Researcher: A phenylalanine on a short helix marks this site on NtaB, an NADH-dependent FMN reductase from Alphaproteobacteria. A minibinder with two helices lies across it.

Target: MSRLTPFTQRELRDAFSRFATGVTVVTTRTETGPVGITANSFSSVSLDPPLVLWMPAKSSSRFAPFTECDRFAIHVMGSGQSAISNGFVKEADMFDSVQTTFAADGTPLIEDCLARFHCATHAVHDAGDHAIVVGKVLDAQHREGDPLIFAHGRYGGFAQA

Starting binder: SLVEELADILEDIRNIAENIVSLREALERLKGEDDEEARRYKRRKRQLIDSLSEELARKIEEAAEVLAAIAEEASQ

A model of the two together, with the target as the first chain:
Amino acid sequence: MSRLTPFTQRELRDAFSRFATGVTVVTTRTETGPVGITANSFSSVSLDPPLVLWMPAKSSSRFAPFTECDRFAIHVMGSGQSAISNGFVKEADMFDSVQTTFAADGTPLIEDCLARFHCATHAVHDAGDHAIVVGKVLDAQHREGDPLIFAHGRYGGFAQA
Amino acid sequence: SLVEELADILEDIRNIAENIVSLREALERLKGEDDEEARRYKRRKRQLIDSLSEELARKIEEAAEVLAAIAEEASQ
């Protein structure tokens, strides 16, 4: 007799939310223009080769662009950048409201982020209701500052213990 | 509310369906591309489409559960 799980999706989500994360905005270019999406699923993977990952949801309207793209950028948001983060939760094209440049390959780059990883798509793996997108880092930048933190379903800040 | 939850699920269903269409269109553009790299890319797209189809089915079941809950609440 099969049983799916001993917990609800809400219970699982609540448990997940105890793990604090940074906040990112991931960007790519499509035939119709630049696209961005806010995500908290970033992880470093490898230094050699230089690999990172993030995980778009299949239920996102932006899933196809980000699983089809050859190039993308992951931007780690600083503590003062919650407005940028909030903008890309609902809107794919908030680039008029932020300082943006474009890489030679057309990738939209958001300026003045805490860190930025310009990537070539290395692999895309199926992962239930998400995909795992692995990027090979072509260029990386960072600055001083504190990260924007996400925990308990809300934004917060870093405080040294 | 249950009605707001239903609306969210229906939006997810729409987005998943649109993602399936987009990936199928990408496969059509690669018809006739047969080198090893193209074959791997097509295989990955097909796998993603299959996975999206499974997620769509799960979302339909979720919608049915919420509808049942709405009907149960209305009987009280």

Modeller: That is the target's Phe63, flanked by a serine-rich loop and Glu68. Every structure and effect on binding here is a model's prediction, presumably reasonable but unmeasured. Each trial changes the best binder so far, the template.

Researcher: What does changing the binder's Leu52 to Tyr do?

Modeller: It ranks far worse. Leu52, on the second helix, rests against target Lys58 and Phe63. Tyrosine leaves no reliable binding pose, perhaps because its ring is too bulky here.

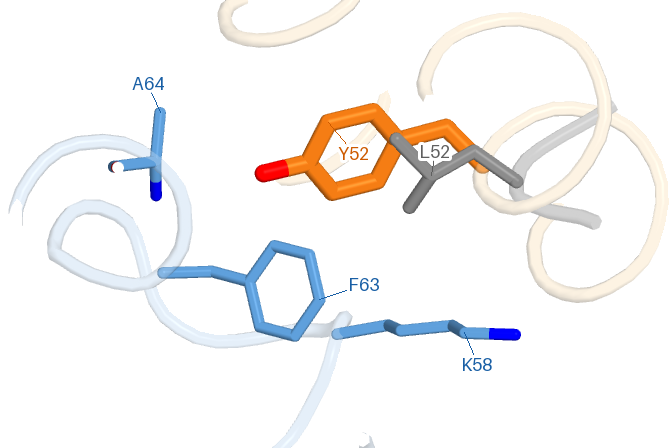
Leu52 to Tyr beside target Lys58, Phe63 and Ala64, with the old side chain gray, the new one orange and the target blue. In every panel, a dashed line is a polar contact in that particular model; the description keeps to bonds found in a majority of the models.

Researcher: And Asn19 to Leu, on the first helix?

Modeller: A large predicted loss. Asn19 hydrogen-bonds to the target backbone at Lys58, Ser60 and Ala64 while touching Phe63. Leucine is similar in size but cannot form those bonds, and the placement becomes uncertain.

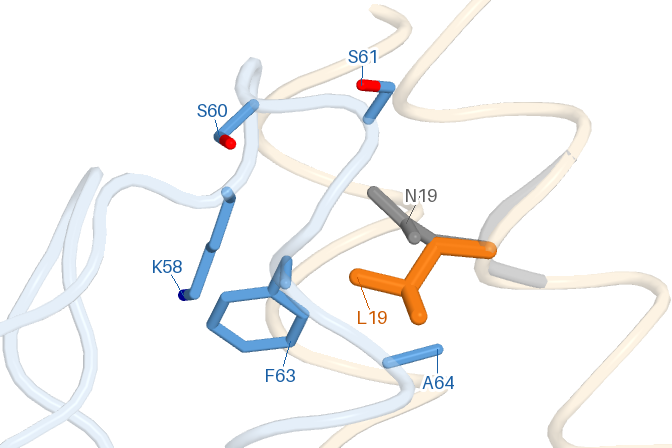
Asn19 to Leu, overlaid on the template's pose, near target Lys58, Ser60, Phe63 and Ala64.

Researcher: Leu23 to Ala?

Modeller: That is expected to hurt. Leucine reaches target Glu68, whereas alanine makes no lasting contact. Asn19 also loses its hold on target Ala64, and a new salt bridge from binder Lys45 to Glu68 apparently doesn't compensate.

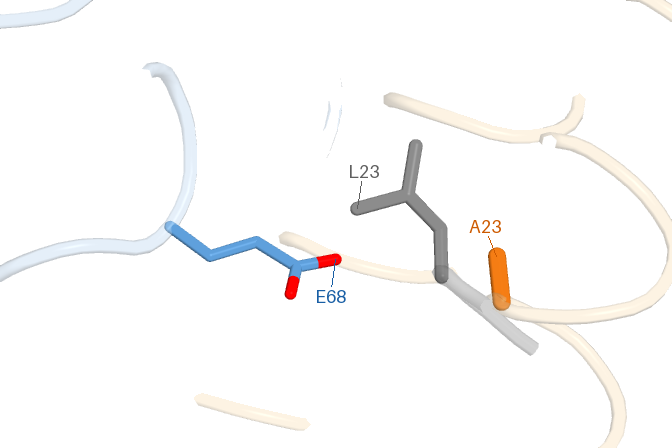
Leu23 to Ala beside target Glu68.

Researcher: What about Asn15 to Lys?

Modeller: Predicted binding is sharply reduced. Asn15 hydrogen-bonds to the backbone of target Ser59 and lies against Ser60 and Ser61. With lysine no dependable pose emerges, suggesting that this loop suits a short amide better than a long, charged chain.

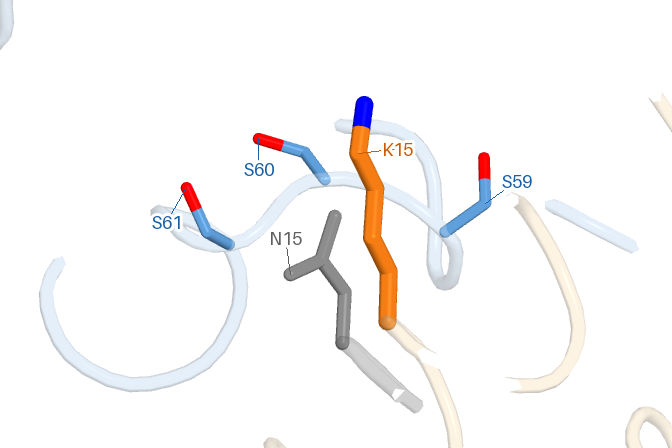
Asn15 to Lys at target Ser59, Ser60 and Ser61.

Researcher: Ser22 to Tyr?

Modeller: It ranks better and becomes the template. Serine's hydrogen bond to target Glu68 gives way to a ring lying across Ala64, Pro65 and Glu68, and that broader coverage probably explains the gain. Binder Leu23 shifts its contact from Glu68 to Ala64, and binder Arg29 pairs with target Glu31.

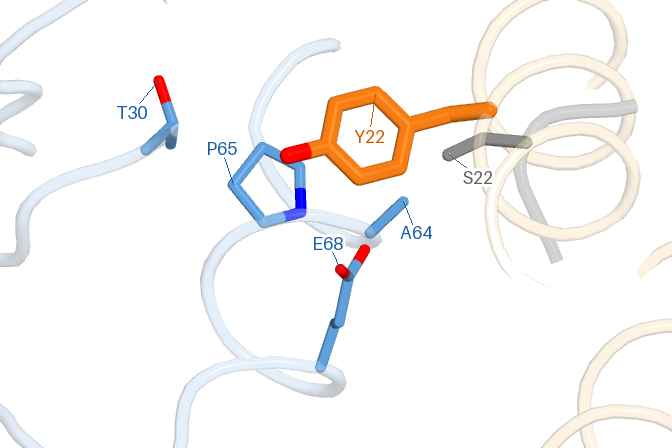
Ser22 to Tyr near target Ala64, Pro65 and Glu68.

Researcher: How does Asn19 to Ala fare?

Modeller: It is computed to be very unfavorable, with no trustworthy pose. Alanine removes the amide without adding bulk, so alongside the leucine result it points to the bonds with the target backbone as what matters.

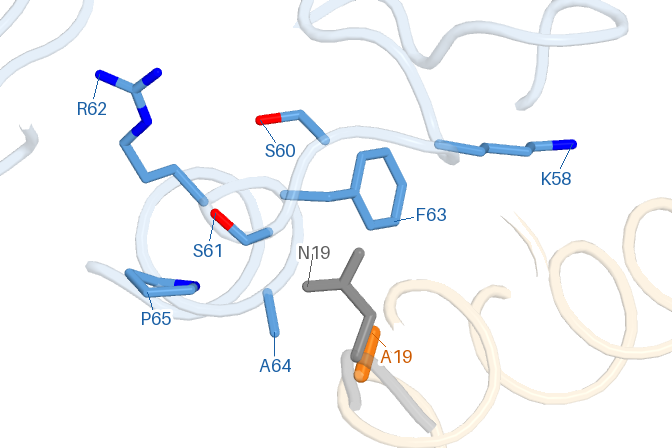
Asn19 to Ala near target Lys58, Ser60, Phe63 and Ala64.

Researcher: Glu55 to Asp?

Modeller: A predicted loss. Glu55, on the second helix, lies against target Lys58 and Asp129, despite sharing the latter's charge. Aspartate keeps the charge but only grazes those residues and Gly128, so it is probably too short. The bridge from binder Arg29 to target Glu31 also disappears.

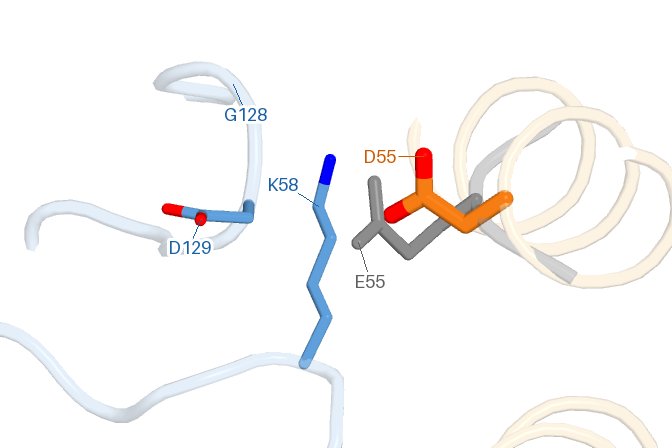
Glu55 to Asp beside target Lys58, Gly128 and Asp129.

Researcher: Ser51 to Gly?

Modeller: This is expected to help, and it enters the template. Serine hydrogen-bonds to target Lys58 and Asp126, while glycine bonds to Lys58 through its own backbone. Losing the side chain may let the helix sit closer, though binder Arg58 now nears the like charge of target Lys58.

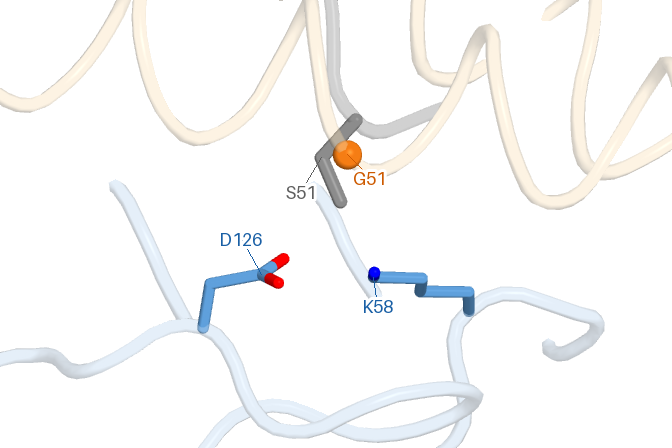
Ser51 to Gly beside target Lys58 and Asp126.

Researcher: What about Asn19 to Gln, Arg44 to Trp and Glu61 to Lys together?

Modeller: The combination ranks far worse. Gln19 keeps a backbone bond to target Ala64 but trades those to Lys58 and Ser60 for Ser61. Trp44 extends arginine's contact with target Val124 along the strand to Thr121. Lys61 gives up glutamate's salt bridge with target Arg3, and binder Lys45 loses its bond to target Thr67. The blame can't be assigned to any single change.

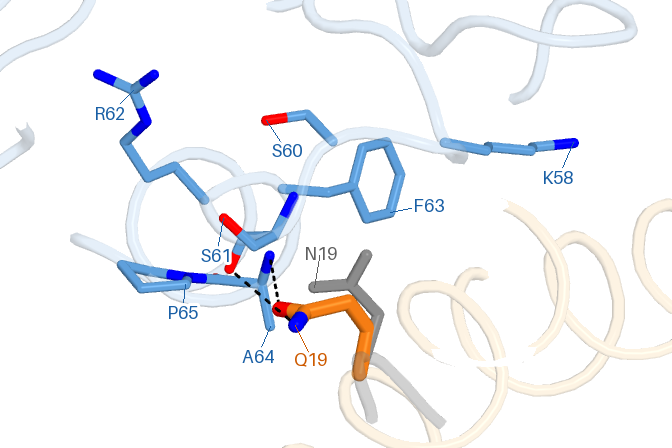
Asn19 to Gln near target Lys58, Ser60, Ser61 and Ala64.

Researcher: Glu55 to Tyr?

Modeller: Predicted binding is about unchanged, so glutamate stays. Tyrosine touches the same target residues, Lys58 and Asp129, without the charge repulsion, but binder Ile16 loses contact with target Ser59. Taken with aspartate, this suggests that reach matters more than charge here.

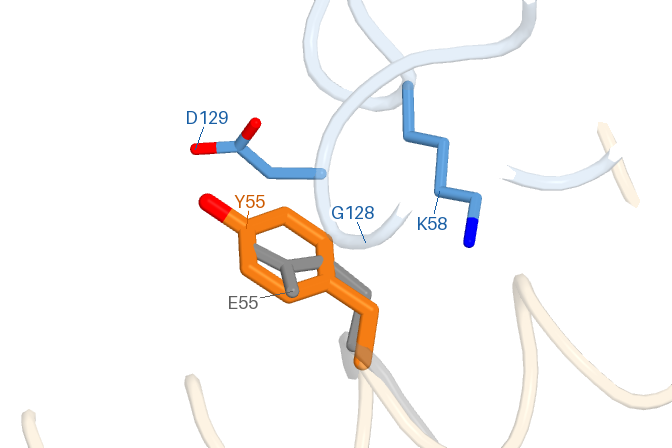
Glu55 to Tyr beside target Lys58, Gly128 and Asp129.

Researcher: Lys45 to Phe?

Modeller: A large predicted gain, carried into the template. Lysine, on the second helix, hydrogen-bonds to the backbone of target Thr67 and leans on Glu68. Phenylalanine keeps only the Glu68 contact. A rigid ring may cover that surface better, but the contacts don't explain so large an effect.

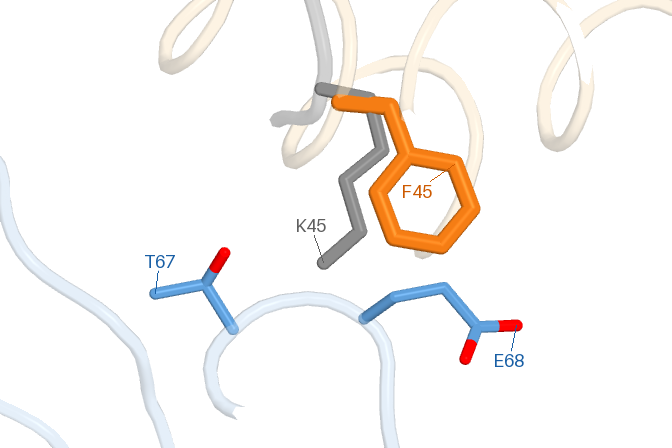
Lys45 to Phe beside target Thr67 and Glu68.

Researcher: Tyr22 to Glu, with Leu52 to Asp and Glu62 to Lys?

Modeller: These are expected to hurt badly, and the pose becomes unreliable. Acids replace both the ring near target Glu68 and the leucine against Phe63, plausibly bringing repulsion and a buried charge. Glu62 only brushes target Gln9 beforehand. The individual effects can't be separated.

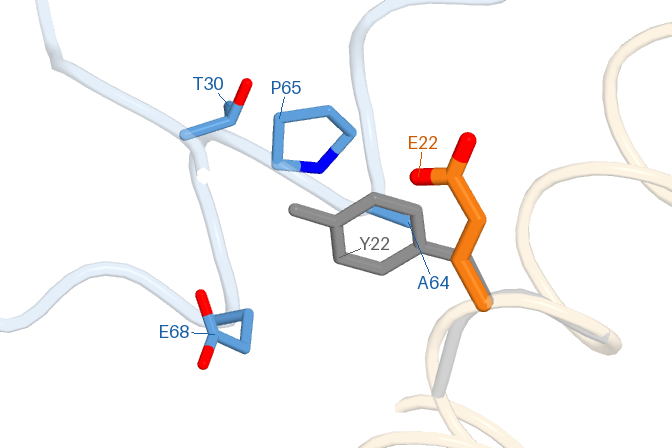
Tyr22 to Glu, overlaid on the template's pose, near target Ala64, Pro65 and Glu68.

Researcher: Ser53 to Thr?

Modeller: It ranks about level, and the template keeps serine. Neither side chain makes steady contact with the target from this spot on the second helix.

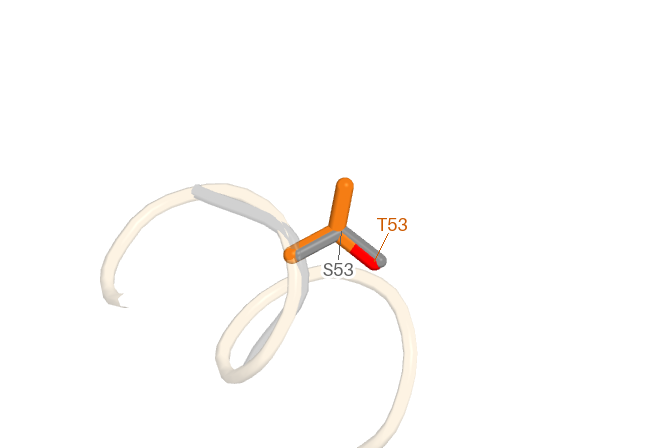
Ser53 to Thr, with no target residue close enough to draw.

Researcher: Asn19 to Trp, Leu48 to Ser and Gly51 to Asp?

Modeller: The set is computed to be strongly unfavorable, with no convincing placement. It removes the amide that bonds to the target backbone, shrinks the leucine lying on target Phe63, Thr67 and Val124, and adds an acid where serine earlier reaches target Asp126. Any of these could contribute.

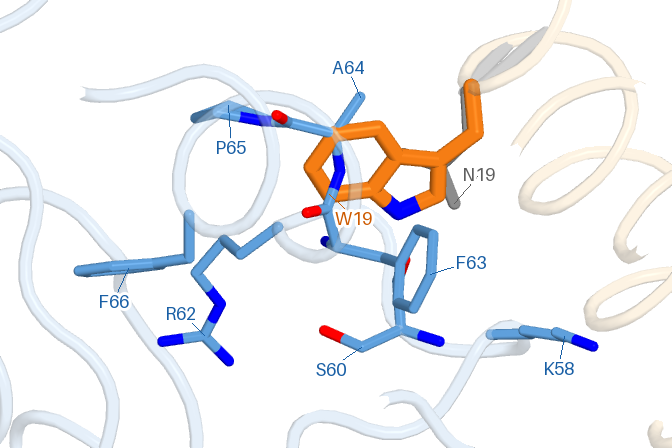
Asn19 to Trp, overlaid on the template's pose, near target Lys58, Ser60, Phe63 and Ala64.

Researcher: Asn15 to Gln, Arg44 to Thr and Arg58 to Asn?

Modeller: Predicted binding is greatly reduced. Gln15 moves the backbone bond from target Ser59 to Ser61. Thr44 still touches target Val124 but lacks the bond that Arg44 now makes to Thr67's backbone. Binder Leu48 also leaves target Phe63. Together these seem to outweigh Asn58 removing the repulsion with target Lys58.

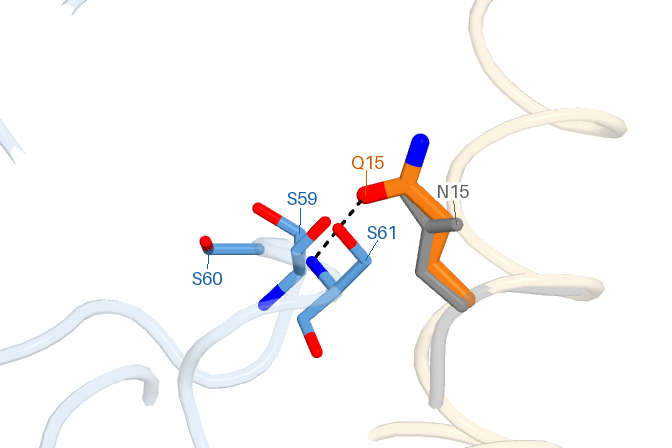
Asn15 to Gln at target Ser59, Ser60 and Ser61.

Researcher: Tyr41 to Lys, Gln47 to Met and Ser75 to Ala?

Modeller: Predicted binding is improved, and all three join the template. Tyr41 hardly reaches target Asp70, whereas lysine forms a salt bridge with it, although binder Glu37 brings a like charge nearby. Met47 settles against target His125 and Asp126, where glutamine has no lasting contact. Position 75 stays off the interface. The new contacts are plausible causes, but neither is isolated.

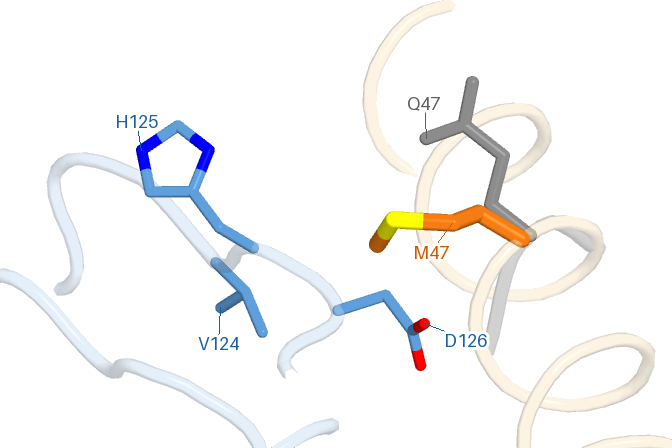
Gln47 to Met beside target Val124, His125 and Asp126.

Researcher: Leu23 to Phe?

Modeller: There is no real predicted difference, so leucine remains. The ring adds target Phe63 and Thr67 to leucine's contacts with Ala64 and Glu68. However, binder Asn19 no longer rests on Ala64, nor Tyr22 on Pro65, so gains and losses may cancel.

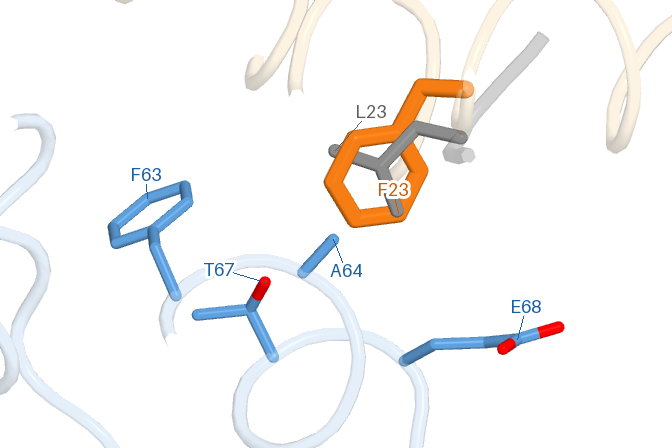
Leu23 to Phe among target Phe63, Ala64, Thr67 and Glu68.

Researcher: Asn15 to Gln, Asn19 to Thr and Leu48 to Tyr?

Modeller: That ranks far worse, and no pose is credible. Both asparagines that bond to the target backbone are replaced, and a larger ring takes leucine's place against target Phe63 and Val124. Disturbed bonding or crowding could be responsible.

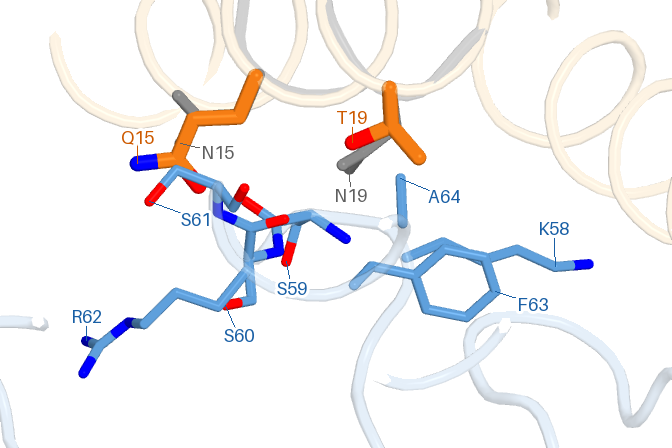
Asn19 to Thr and Asn15 to Gln, overlaid on the template's pose, near target Lys58 through Ala64.

Researcher: Which design ranks best overall?

Modeller: The one carrying Tyr22, Lys41, Phe45, Met47, Gly51 and Ala75. It ranks far better than the start, with a confidently predicted interface.

Final binder: SLVEELADILEDIRNIAENIVYLREALERLKGEDDEEARRKKRRFRMLIDGLSEELARKIEEAAEVLAAIAEEAAQ

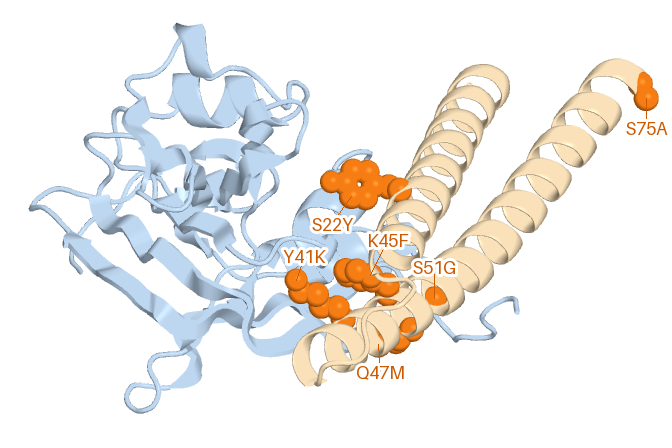
The final complex, with the target pale blue, the binder pale orange and side chains that differ from the start as orange spheres.

Researcher: What does this target want from a binder?

Modeller: The predictions favor asparagines at binder positions 15 and 19, bonding to the target backbone between Lys58 and Ala64. They favor leucines at 48 and 52 against target Phe63, though 48 is varied only in combinations. Near target Glu68, they prefer aromatic rings at 22 and 45, with leucine or phenylalanine at 23. Glycine suits 51, and 55 wants enough length to reach target Lys58 and Asp129. Lys41 facing target Asp70 and Met47 beside His125 are supported only as part of a group. The predictions argue against replacing either asparagine, putting a bulky ring at 52, or shortening 23 or 55.